# Reshaping a minibinder against methylmalonyl-CoA epimerase

We began with a 77-residue, three-helix minibinder lying against a bacterial methylmalonyl-CoA epimerase.

Target: MAAPEPHPKPQSAGAPAALRGVVQGLHHVAIAVRSLADAQEFYAGALGLDMGEPEYVAEQAVNVVVAQVGGTRIEFVEPVDGESPVAHFLEKRGPGLHHLAWKVQSVEEALQQLAARNVRLIDTTPRPGSHNTTIAFVHPSATGGVLMELVQDPD

Starting binder: SDDLDDEVDDFMWVAMAYFMHLRGSKGRSEEERRRLRRLRELFRRLLRALNDGDDEGAREILEELEDEFWALMQSSR

Helix 1 made most of the contacts, setting binder W13, V14, M16, A17, Y18, M20 and H21 against the target's strands and neighbouring residues. Helix 2 ran beside target A58, E59 and E83 to P85, while helix 3 touched target R127.

Every structure and binding change here was predicted by computation, and none was confirmed by measurement. Each round mutated the best binder so far, the incumbent.

## Round 1: W to E at position 70

We changed the binder at position 70, and the prediction was no net effect on binding. W70 had rested against target R127, whereas glutamate only grazed it. That contact seemed dispensable, but the incumbent stayed.

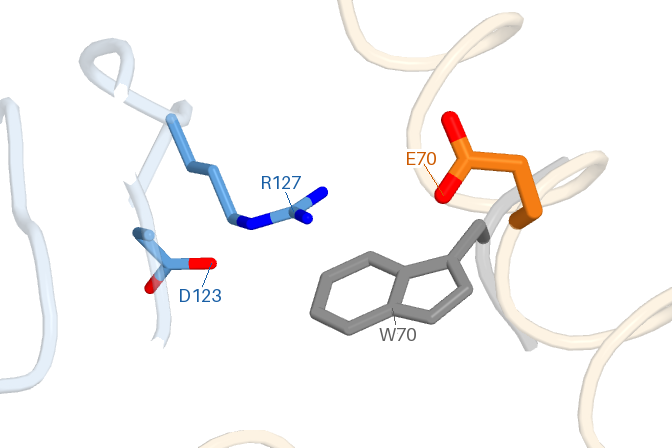
W to E at position 70 near target D123 and R127, with the old side chain gray, the new one orange and target residues blue. Dashes in these pictures mark polar contacts in a single prediction; the discussion ignores those that don't recur across predictions.

## Round 2: A to P at position 17, S to N at position 25

Predicted affinity with this pair was severely compromised, and no reliable complex emerged. Binder A17 had nestled against target H99 and F137, while loop residue S25 had no stable contact. Proline may have disrupted helix 1, though neither mutation was tested alone.

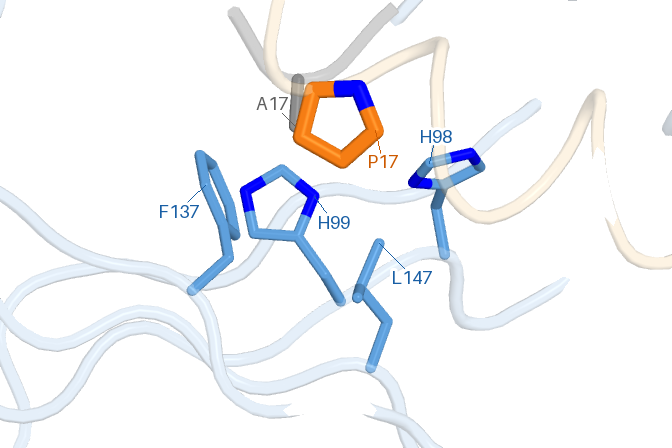
A to P at position 17, with target H98, H99, F137 and L147.

## Round 3: A to N at position 17, S to L at position 25

This variant was predicted to be far less able to bind, again without a dependable placement. Asparagine would put a larger, polar group where alanine's methyl met target H99 and F137. Crowding was plausible, although binder L25 could have contributed.

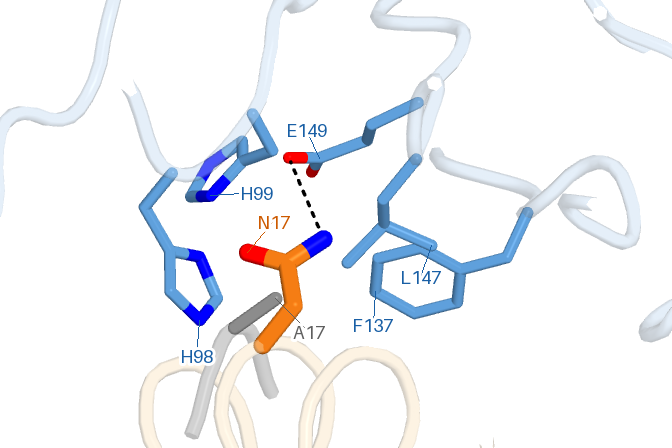
A to N at position 17, with target H98, H99, F137, L147 and E149.

## Round 4: F to L at position 19, D to A at position 52

Once these mutations were made, the binder was expected to grip more tightly, and it became the incumbent. L19 kept phenylalanine's packing and backbone hydrogen bond with target Q60. Binder position 52 had no lasting contact either way, so the contacts did not explain the gain.

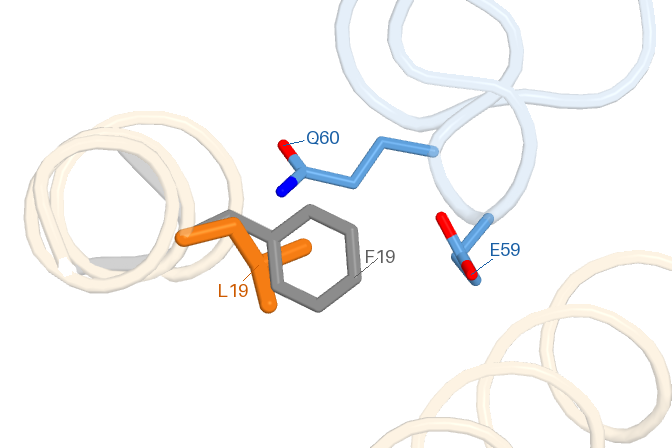
F to L at position 19, with target E59 and Q60.

## Round 5: L to F at position 19, L to V at position 36

Carrying this pair, the binder was impaired in predicted binding relative to the incumbent. F19 reached target P85 but lost the backbone hydrogen bond to Q60, while V36 met target E59 as leucine had. Binder R77 also left target P128. Either mutation could have been responsible.

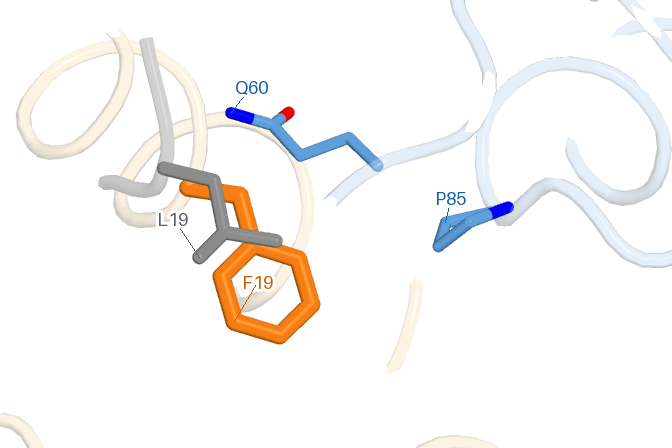
L to F at position 19, with target Q60 and P85.

## Round 6: L to Y at position 22

Here the computed call was flat, and the incumbent stayed. Neither side chain engaged the target steadily. Binder R77 again left target P128, which suggested that this contact mattered little.

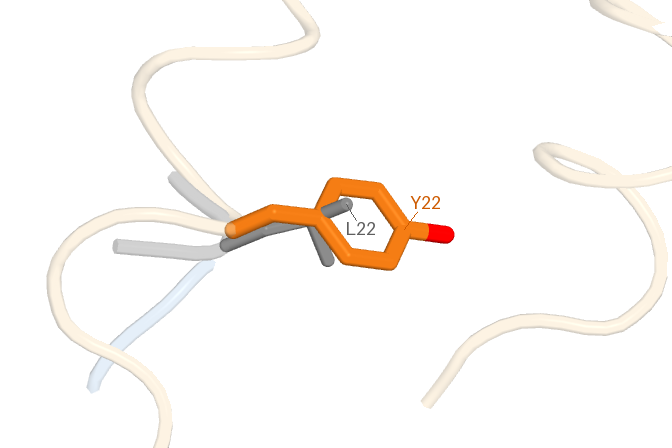
L to Y at position 22, with no target residue close enough to draw.

## Round 7: M to K at position 16, L to R at position 36

We added two positive charges, and what followed was a large predicted impairment, with no credible bound structure. Binder M16 had lain against target V77, V86 and H98, and L36 against target E59. Burying lysine among valines was probably costly, though R36 remained a suspect.

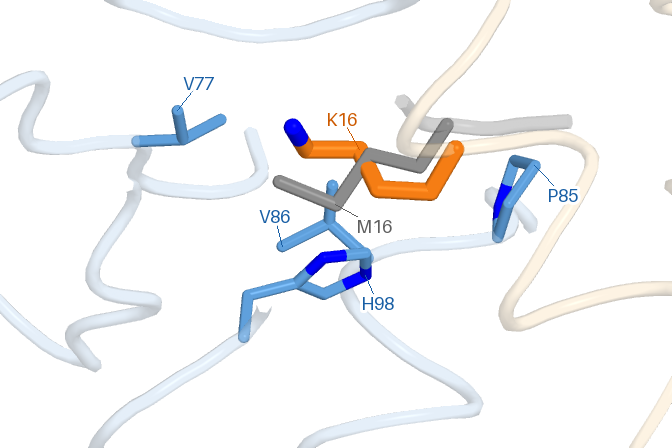
M to K at position 16, with target V77, P85, V86 and H98.

## Round 8: D to E at position 9, V to M at position 14

Modelled affinity for this pair was compromised. Binder E9 gave up aspartate's hydrogen bond to target H88 and formed a salt bridge with R93. M14 still touched target I122, but binder W13 lost its backbone hydrogen bond to target H98. The longer side chains may have nudged helix 1.

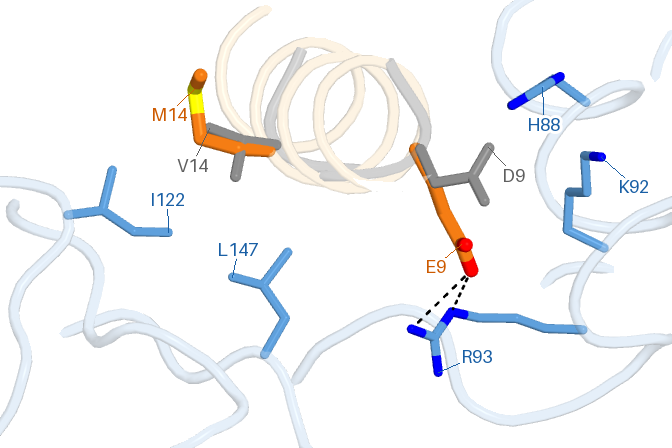
D to E at position 9 and V to M at position 14, with target H88, K92, R93, I122 and L147.

## Round 9: A to I at position 17, R to M at position 77

This variant was predicted to leave the binder much less able to bind, and its placement was uncertain. Binder R77's contact with target P128 had already looked expendable. Suspicion therefore fell on position 17, where even a hydrophobic replacement seemed too bulky beside target H99 and F137.

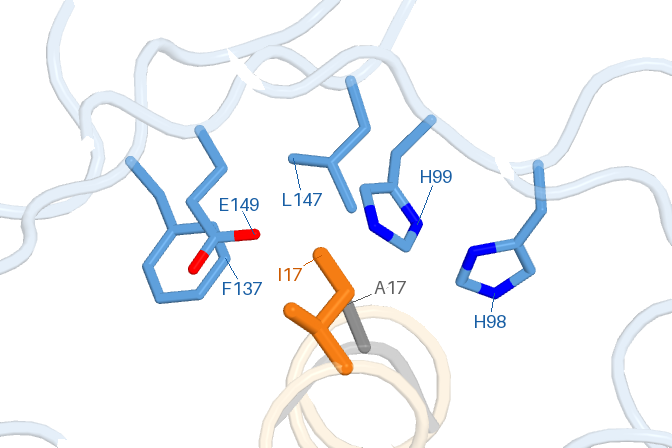
A to I at position 17, with target H98, H99, F137, L147 and E149.

## Round 10: W to Y at position 13, L to S at position 19

With both mutations made, the expected grip was looser than the incumbent's. Y13 kept tryptophan's contacts with target F89, R93, H98, P140 and L147, adding a hydrogen bond to the L147 backbone. S19 still engaged target Q60, while binder F43 left target P85. Serine's smaller nonpolar surface was one possible cause.

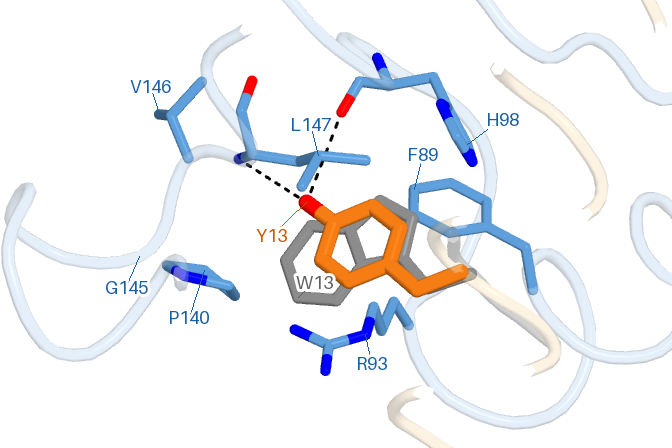
W to Y at position 13, with target F89, R93, H98, P140 and L147.

## Round 11: D to L at position 10

Carrying L10, the binder was essentially unchanged in predicted binding, so the incumbent stayed. A hydrogen bond to target H139 gave way to packing against P140, apparently an even trade.

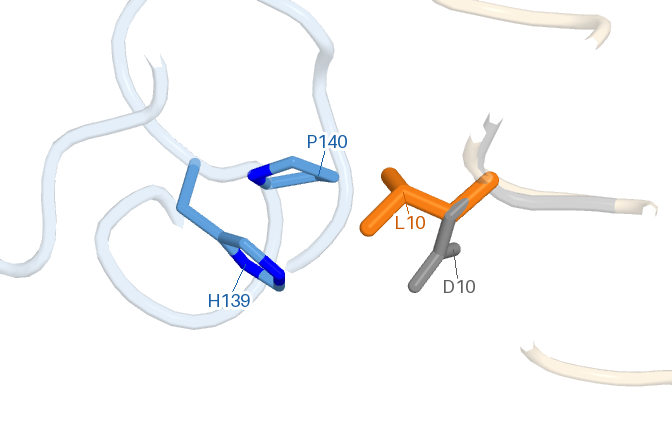
D to L at position 10, with target H139 and P140.

## Round 12: V to N at position 14, L to H at position 36

The computed call for this pair was sharply down, with no trustworthy complex. Binder V14 had leaned on target I122, and L36 on target E59. A polar amide would suit isoleucine poorly, but binder H36 could have shared the blame.

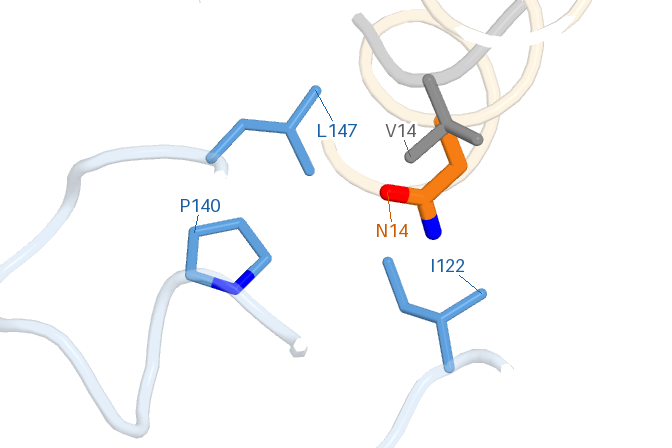
V to N at position 14, with target I122, P140 and L147.

## Round 13: H to R at position 21, R to N at position 44

These changes brought a predicted impairment. Binder H21 had hydrogen-bonded to target S130 and E149. Arginine formed a salt bridge with E149 but came near the like charge of target R73. Binder N44 reduced a salt bridge with target E83 to a hydrogen bond. Both changes may have hurt.

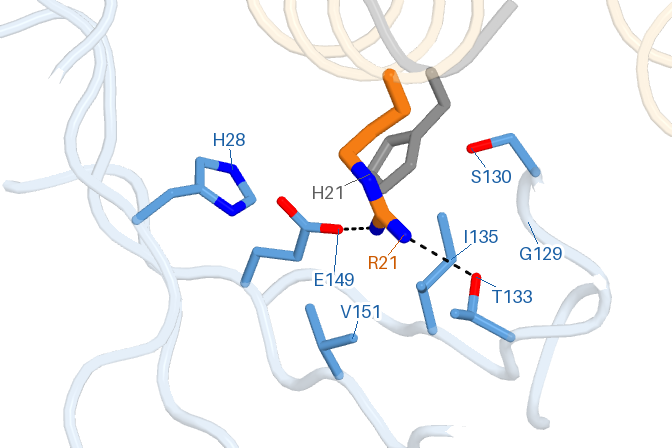
H to R at position 21, with target H28, G129, S130, I135 and E149.

## Round 14: Y to F at position 18, R to K at position 48

Predicted affinity with these conservative mutations was compromised. Binder F18 still lay against target R127, I135 and F137, but without the hydroxyl it lost hydrogen bonds to D123 and R127. K48 dropped arginine's salt bridge with target E83. Either polar loss could have mattered.

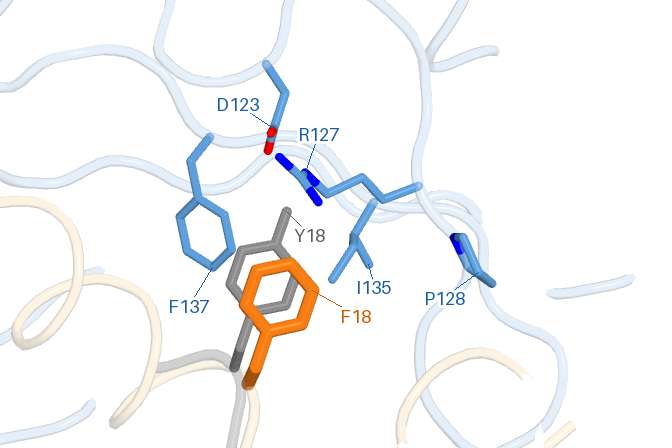
Y to F at position 18, with target D123, R127, I135 and F137.

## Round 15: W to M at position 13, L to I at position 47

This variant was predicted to be better able to bind, and became the incumbent. M13 kept the backbone hydrogen bond to target H98 and packing against L147, though it touched less than tryptophan had. I47 stayed on target E83 and exchanged H88 for S84. Flexible methionine may have fitted more easily, but neither mutation could be credited alone.

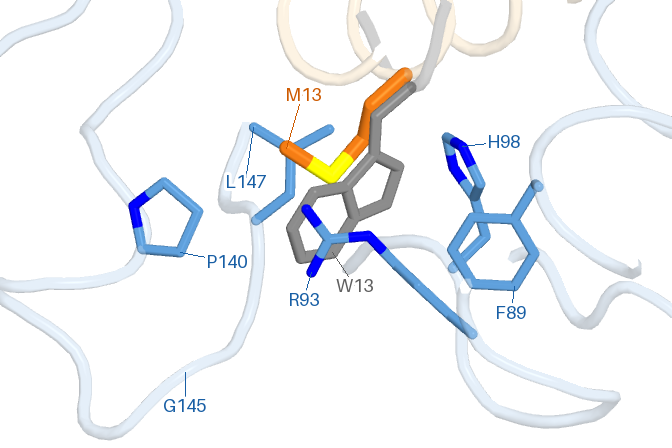
W to M at position 13, with target F89, R93, H98, P140 and L147.

## Round 16: V to S at position 14

Once this mutation was made, the expected grip was far looser than the incumbent's. Valine had packed against target I122 and F137, while serine merely brushed I122 and L147. Together with the methionine and asparagine variants, this pointed to a need for a compact hydrophobic side chain.

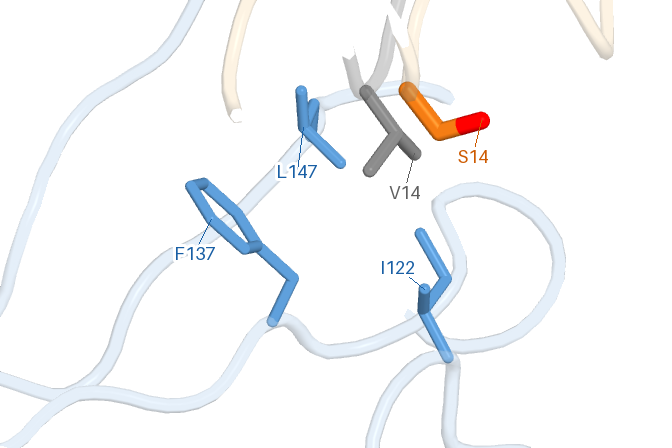
V to S at position 14, with target I122, F137 and L147.

## Round 17: L to F at position 19

Carrying phenylalanine again, the binder was impaired in predicted binding. F19 touched target Q60 as leucine had, and even made a backbone hydrogen bond that the incumbent lacked here. Binder I47 left target S84. This isolated test favored leucine, although the contacts gave no clear reason.

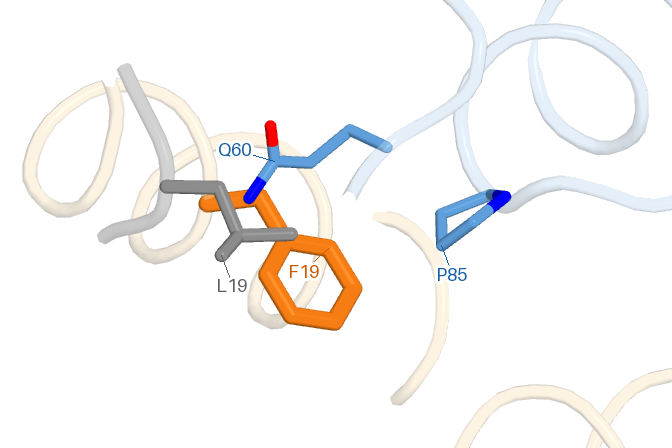
L to F at position 19, with target Q60 and P85.

## Round 18: N to R at position 51

The computed call was up, and this became the incumbent. Asparagine had made no steady contact, but arginine reached target E91 for a salt bridge and hydrogen-bonded to the G82 backbone. Binder R44 also paired with target D81. Length and positive charge appeared to suit this acidic edge.

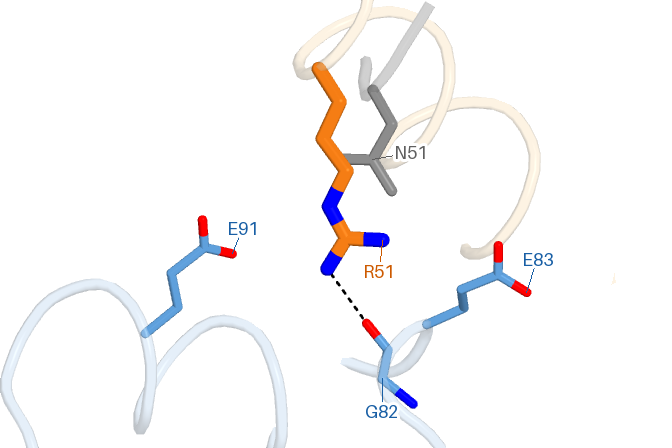
N to R at position 51, with target G82, E83 and E91.

## Round 19: M to F at position 16

This change had no net predicted effect, and the incumbent stayed. Phenylalanine kept methionine's contacts with target V77, V86 and H98, adding Q60 and V62. However, binder M13 lost its backbone hydrogen bond to target H98, and binder M20 and R23 lost some packing, perhaps cancelling the gain.

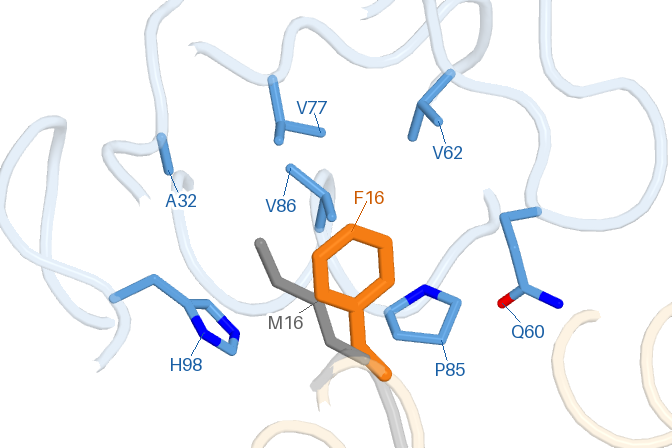
M to F at position 16, with target Q60, V62, V77, V86 and H98.

## What this target wanted

The best design came from round 18 and carried M13, L19, I47, R51 and A52. It was predicted to bind far better than the start, with a confidently modelled interface.

Final binder: SDDLDDEVDDFMMVAMAYLMHLRGSKGRSEEERRRLRRLRELFRRLIRALRAGDDEGAREILEELEDEFWALMQSSR

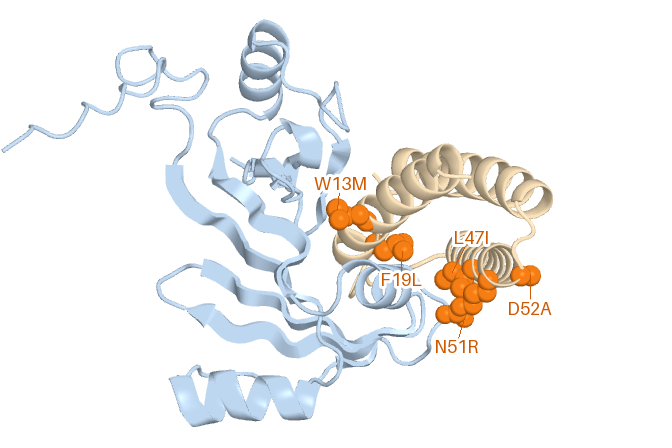
The whole final complex, target pale blue and binder pale orange, with side chains that differ from the start as orange spheres.

The predictions favored a closely fitted helix 1. On the binder, that meant compact, hydrophobic V14 against target I122, tiny A17 against H99 and F137, and methionine or phenylalanine at position 16 against V77 and V86. Leucine beat phenylalanine at position 19, and M13 was favored in company with I47.

Around that core, the predictions favored keeping binder D9 for target H88, Y18 for D123 and R127, and H21 for S130 and E149, though each was mutated only as part of a pair. Binder arginines at 44, 48 and 51 suited target D81, E83 and E91. Positions 10, 22 and 70 tolerated the replacements tried.

The clearest warning was against a polar residue at binder position 14. Paired mutations also argued against charge at 16 and anything larger than alanine at 17.